Biochemist: The target is a lipocalin-like domain-containing protein from Simonsiella muelleri: MVKNFTLLTLFSVLLTACGTPSTSSSNTPKNTRLTESHFLGKWLITEGSTPACQEITTFLPNRTWIISSNKSRTAGIWSFNDKTQKLTMQFTSSNLQANCEGDKLDANDFNQIKGIDAVHAVRVTPQGLFVETLDANGKPNNDSYHLQKLP

The starting design is a 69-residue minibinder: MEASRRRAGSLSEIRAEVDAIFATSPDADEALERAQELVRERVGPRMRRDVLVLVDVLVREWAERRARR

Co-folded model of the target and the binder:
Amino acid sequence: MVKNFTLLTLFSVLLTACGTPSTSSSNTPKNTRLTESHFLGKWLITEGSTPACQEITTFLPNRTWIISSNKSRTAGIWSFNDKTQKLTMQFTSSNLQANCEGDKLDANDFNQIKGIDAVHAVRVTPQGLFVETLDANGKPNNDSYHLQKLP
Amino acid sequence: MEASRRRAGSLSEIRAEVDAIFATSPDADEALERAQELVRERVGPRMRRDVLVLVDVLVREWAERRARR
């Protein structure tokens, strides 16, 4: 029986560094890897939401996604890629009703975005998730928002 | 009715201003960045997501037309 097994644990961490960077990763040591199940449920989009006007996005297990604000309902499909850590949301339908600001899409504008994949980078925050929509070059498109989980 | 009159709600007006950006931009990357910044400044957070997807489509179509010339 050796009393120095604690030192062996230190050396085991070094052995895992060849493929499993758990202690001194050179990438993003505090990143939490997301899975598809992390998205399920209802989320408040905090930017622009007030008690009188909440913008809610809902991710359902059947890959359906819904965003609502006042009378406006827009729906689509979603997926999450574990390897790239990217969230994809695609618009499929809208009731074209006004949101809390009185704005609505016209049918022609919605038809141009219908079926287009909107790709997002996502990371975990203390309050929920931070989402950045990416452009065709994979860069943030100046649309980022926080999701706060709802009960 | 008057709540969105600060101009920030008209998608037709945004498309006209995006076209002006296209006319003055040297390439698609700059046109995209300028148009995205315009939308962020003029469109409220609730509509912005849809409008930014529309802008991405419009820049792509513009770049294709430009490449054919």
């Amino acid at each position: 029986m050796v009393k120095n097994f604690t030192l062996l644990t230190l050396f085991s961490v070094l052995l895992t560094a060849c493929g499993t960077p758990s202690t001194s990763s050179s990438n993003t040591p505090k990143n939490t890897r997301l899975t598809e199940s992390h998205f399920l449920g209802k989320w408040l989009i905090t930017e622009g939401s007030t008690p009188a006007c909440q913008e809610i996005t809902t991710f359902l297990p059947n890959r359906t996604w819904i965003i609502s604000s006042n009378k406006s309902r827009t729906a689509g499909i979603w997926s999450f890629n574990d390897k790239t850590q990217k969230l994809t949301m695609q618009f499929t339908s809208s009731n074209l009703q006004a949101n809390c600001e009185g704005d609505k899409l016209d049918a022609n504008d919605f038809n141009q975005i219908k079926g287009i994949d909107a790709v997002h980078a996502v990371r975990v925050t203390p309050q929920g998730l931070f989402v950045e929509t990416l452009d065709a070059n994979g860069k943030p498109n100046n649309d980022s928002y926080h999701l706060q989980k709802l009960p | 009715m008057e709540a969105s009159r600060r101009r920030a709600g008209s998608l037709s007006e945004i498309r006209a201003e995006v076209d002006a950006i296209f006319a003055t931009s040297p390439d698609a990357d700059e046109a995209l960045e300028r148009a995205q910044e315009l939308v962020r400044e003029r469109v409220g957070p609730r509509m912005r997501r849809d409008v930014l997807v529309l802008v991405d489509v419009l820049v792509r179509e513009w770049a294709e037309r430009r490449a054919r010339r």

How does it sit?

Structural biologist: Every structure and outcome here is computed, and none is measured. The binder's third helix lays M47, D50, V53, L54 and V57 across a patch including target F91, L105, I113 and I116. Binder R46 and R49 form salt bridges with target E101 and E55, respectively, and the first two helices add contacts on either side.

Biochemist: What does P45->N + V53->Y do?

Structural biologist: It ranks far lower than the start, our incumbent, and has no reliable pose. Binder loop residue P45 only grazes target E101, while V53 rests on I113. Tyrosine may be too bulky there, or losing proline may loosen the loop.

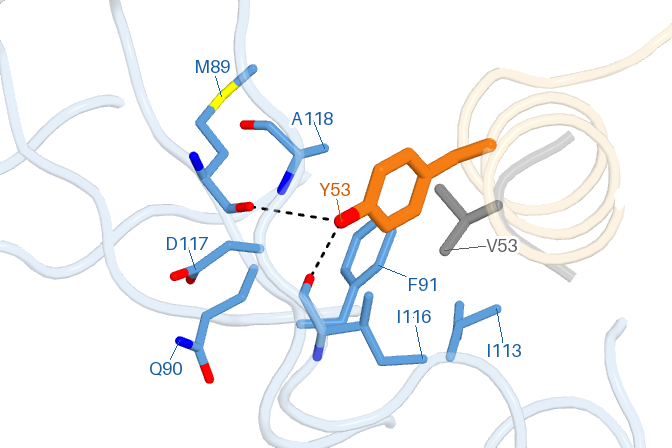
V53->Y near target F91, I113 and I116, with the old side chain gray, the new one orange and target residues blue. Here and below, any dashes link polar atoms that lie close in one sampled model; the description keeps to bonds found in a majority of the models.

Biochemist: And L11->F + R15->V, in the first helix?

Structural biologist: That ranks lower, with its placement uncertain. Binder L11 leans on target D109 and R15 hydrogen-bonds to Q112. Valine's side chain cannot make that bond, and phenylalanine may suit the acidic surface poorly.

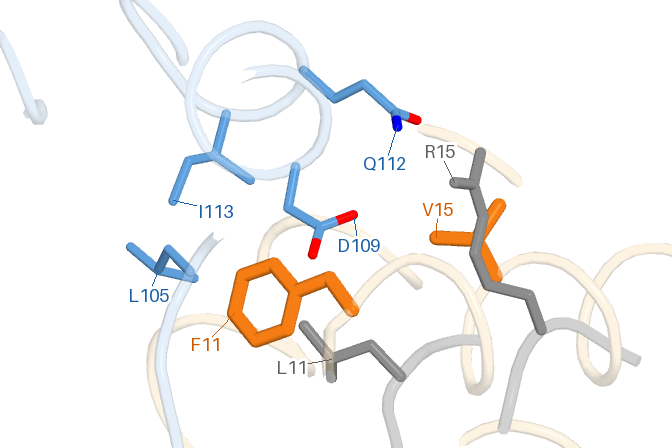
L11->F + R15->V beside target D109 and Q112.

Biochemist: What about R6->Y + L54->M?

Structural biologist: The variant ranks much worse and cannot be placed confidently. Binder R6 has no lasting contact, but L54 nestles against target D109, Q112 and I113. Flexible methionine may fill that space less well, though either replacement could be responsible.

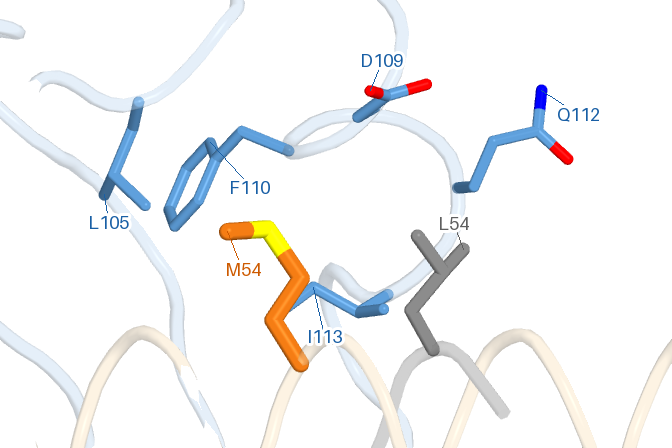
L54->M among target D109, Q112 and I113.

Biochemist: How does R15->S + R49->K fare?

Structural biologist: Far lower, without a dependable pose. Serine is probably too short for binder R15's bond to target Q112. Lysine keeps R49's charge but lacks the flat guanidinium group suited to pairing with target E55 beside Y145.

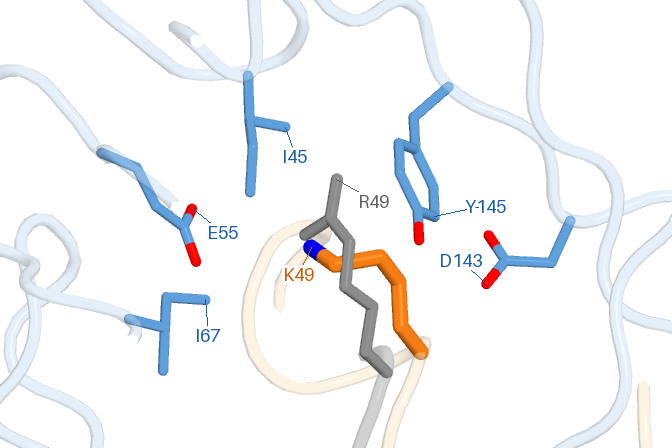
R49->K near target E55 and Y145.

Biochemist: And M47->K + R49->D?

Structural biologist: This ranks worse, and its docking is unresolved. Binder M47 lies along target D103, K104 and L105, where lysine would bring a charge. In the incumbent's pose, aspartate at 49 would face target E55, plausibly trading attraction for repulsion.

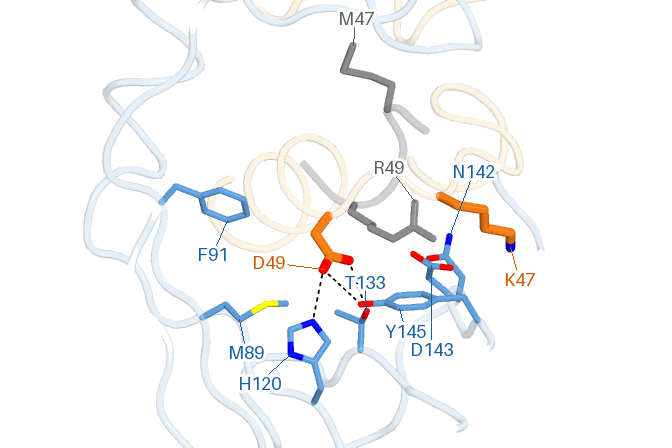
M47->K + R49->D with target F91, D143 and Y145.

Biochemist: What happens with D29->N + E37->F, in the second helix?

Structural biologist: It ranks about level, so the incumbent stays. Binder N29 hydrogen-bonds to target N137 just as aspartate does, suggesting that bond needs no charge. Neither residue at 37 holds a contact, and binder R60 newly touches target A136.

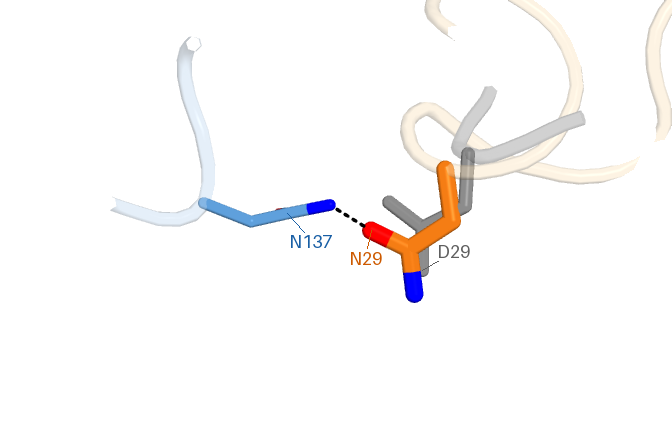
D29->N beside target N137.

Biochemist: And R6->I + Q36->D?

Structural biologist: The ranking is far worse, with no trustworthy pose. Binder R6 makes no regular contact, and Q36 only brushes target D135, N141 and N142. A new acid near D135 might be repelled, but such faint contacts explain little.

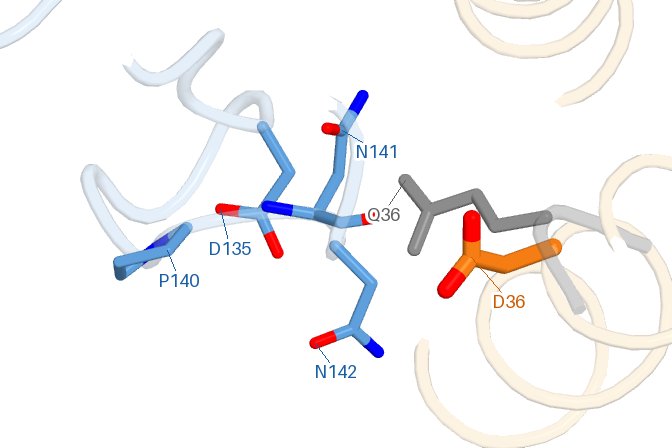
Q36->D near target D135, N141 and N142.

Biochemist: How about R40->N + V57->I?

Structural biologist: It ranks below the incumbent, and its position is unclear. Binder R40 reaches target N142, which shorter asparagine may miss. V57 sits against target I116, where isoleucine's extra carbon may crowd it.

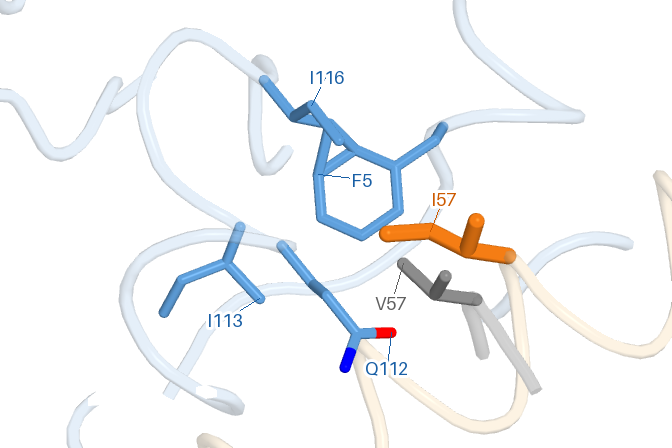
V57->I near target Q112, I113 and I116.

Biochemist: What of E37->Q + D56->Y?

Structural biologist: That ranks far lower, and no convincing pose emerges. Binder E37 stays clear of the target, while D56 skims target D135 and A136. An aromatic ring may fit badly against that loop.

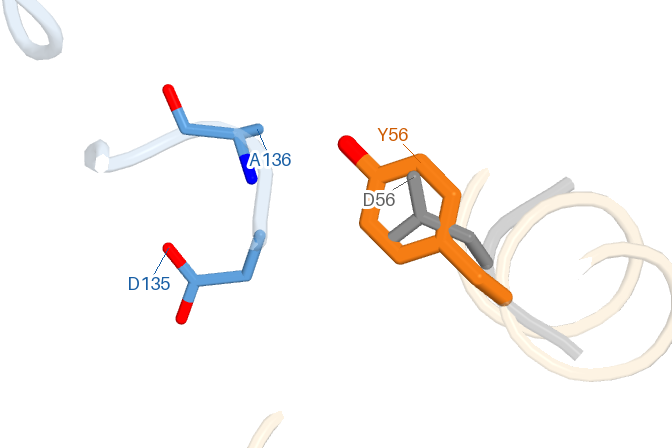
D56->Y beside target D135 and A136.

Biochemist: And E37->A + P45->I?

Structural biologist: Worse in rank, again with doubtful placement. Neither original residue makes a firm contact, so the contacts offer no explanation. Proline may shape the loop that presents binder R46.

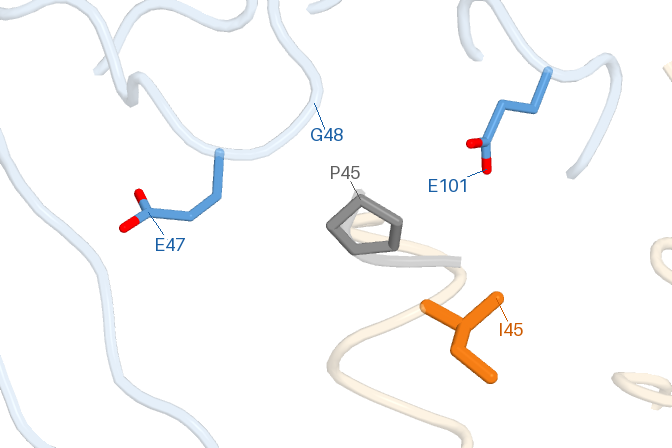
P45->I near target E47, G48 and E101, with the variant laid onto the incumbent's pose.

Biochemist: Where does G44->F + L54->T land?

Structural biologist: Much lower, with no settled pose. Binder G44 has no stable contact, but glycine permits turns that phenylalanine resists. Threonine at 54 offers less hydrophobic surface to target I113 and is less comfortable in a helix.

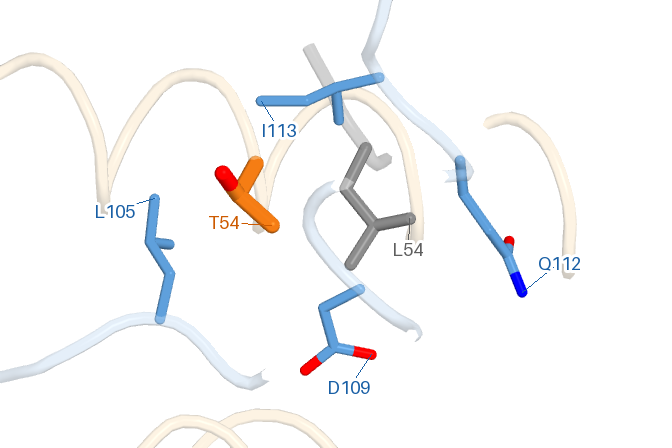
L54->T among target D109, Q112 and I113.

Biochemist: And G9->L + Q36->N?

Structural biologist: The pair ranks worse, and its pose is uncertain. Binder G9 just grazes target D103, and Q36 is equally marginal near D135. Leucine could restrict the loop, but the contacts don't settle the cause.

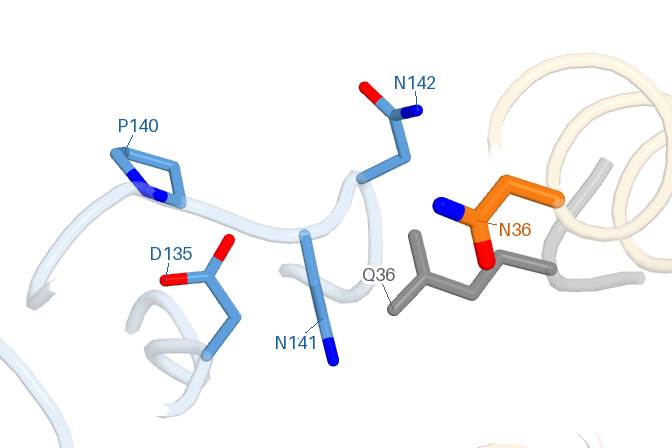
Q36->N near target D135, N141 and N142.

Biochemist: What does D29->H + D56->F give?

Structural biologist: A far lower ranking and no credible placement. Histidine may disturb binder D29's bond to target N137, while phenylalanine, like tyrosine earlier, puts a ring where D56 meets target D135 and A136.

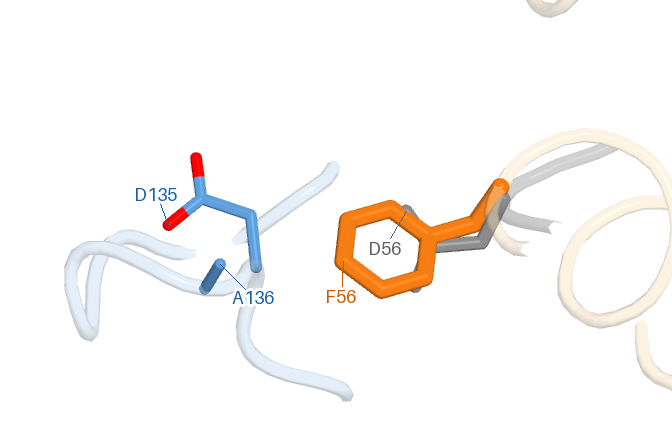
D56->F beside target D135 and A136.

Biochemist: And R15->S + P45->H?

Structural biologist: It ranks far worse, with the complex poorly defined. The binder gives up both the arginine that reaches target Q112 and the proline near E101. Every variant replacing either ranks lower, though neither replacement ever comes alone.

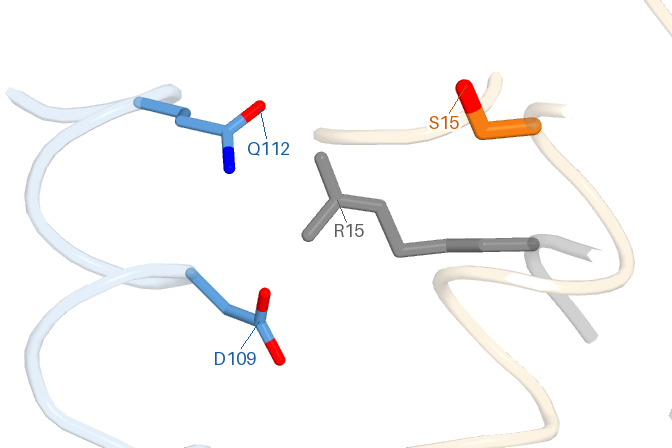
R15->S near target D109 and Q112.

Biochemist: How does S10->N + D56->E compare?

Structural biologist: It ranks higher and becomes the incumbent. Binder N10 brushes target K104 and D109, where serine had no lasting contact. E56 reaches further than aspartate, resting against target D135 and hydrogen-bonding to the backbone of A136. That may offset the like charge on D135, though the credit cannot be split between the replacements. Meanwhile, binder D29 loses target N137, and L32 leaves D135.

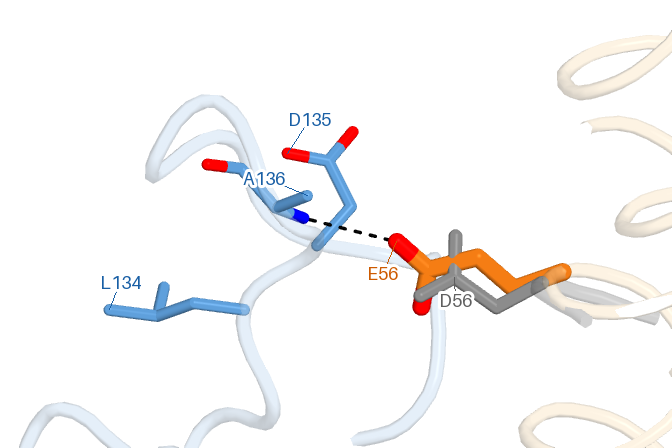
D56->E beside target L134, D135 and A136.

Biochemist: And E2->R + L11->S, on that incumbent?

Structural biologist: This ranks far higher and is carried forward. Binder position 2 has no steady contact before or after. L11 only skims target D109 in the incumbent, whereas S11 hydrogen-bonds to D109 and to the backbones of K104 and D106, while resting against L105. Binder G9 gains a backbone bond to target K104, and S12 settles against D106, its backbone bonding to D109.

The small polar side chain probably lets this stretch approach more closely than leucine or phenylalanine allows. Still, R2's positive charge could also help against this acidic surface.

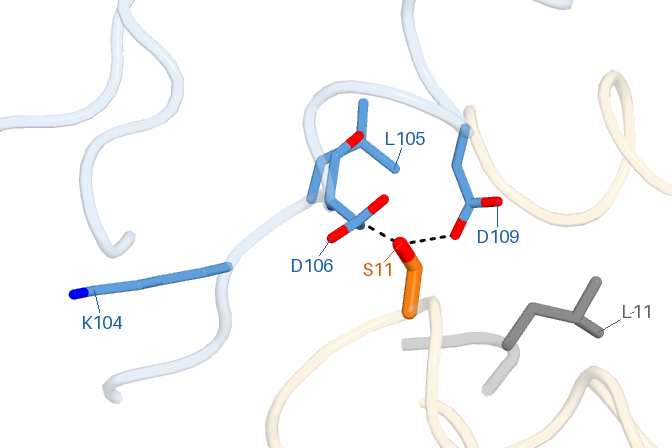
L11->S among target K104, L105, D106 and D109.

Biochemist: Which design is best overall?

Structural biologist: The one carrying E2->R + S10->N + L11->S + D56->E, which ranks far above the start and has a confidently predicted interface: MRASRRRAGNSSEIRAEVDAIFATSPDADEALERAQELVRERVGPRMRRDVLVLVEVLVREWAERRARR

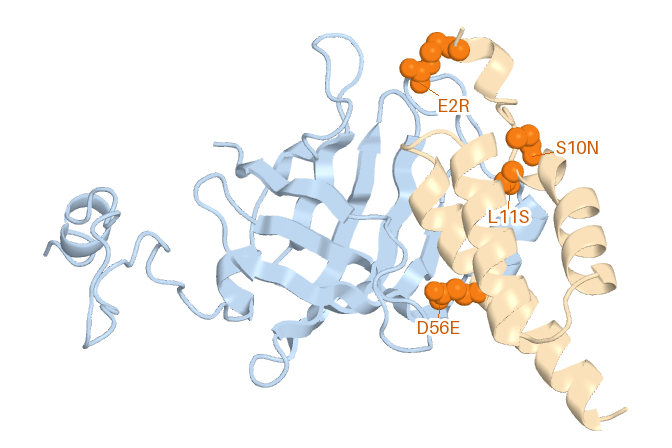
The whole final complex, with the target pale blue, the binder pale orange and side chains differing from the start as orange spheres.

Biochemist: So what does this target want from a binder?

Structural biologist: The predictions favor arginines facing its acids: binder R7 at target E101 and D103, R15 at D109 and Q112, R46 at E101, and R49 at E55. Binder R40 also bonds to the backbone of target N141.

They favor compact aliphatic residues, binder V53, L54 and V57, over the patch formed by target F91, I113 and I116, with M47 and D50 alongside. They also favor small residues at binder 9, 11 and 12, hydrogen-bonding along the target's K104 to D109 stretch, and glutamate at 56 against target D135.

The changes to avoid are rings at binder 11, 53 or 56, and replacing R15, P45, R49 or L54. Because every replacement comes paired, these cautions are inferences about predicted binding.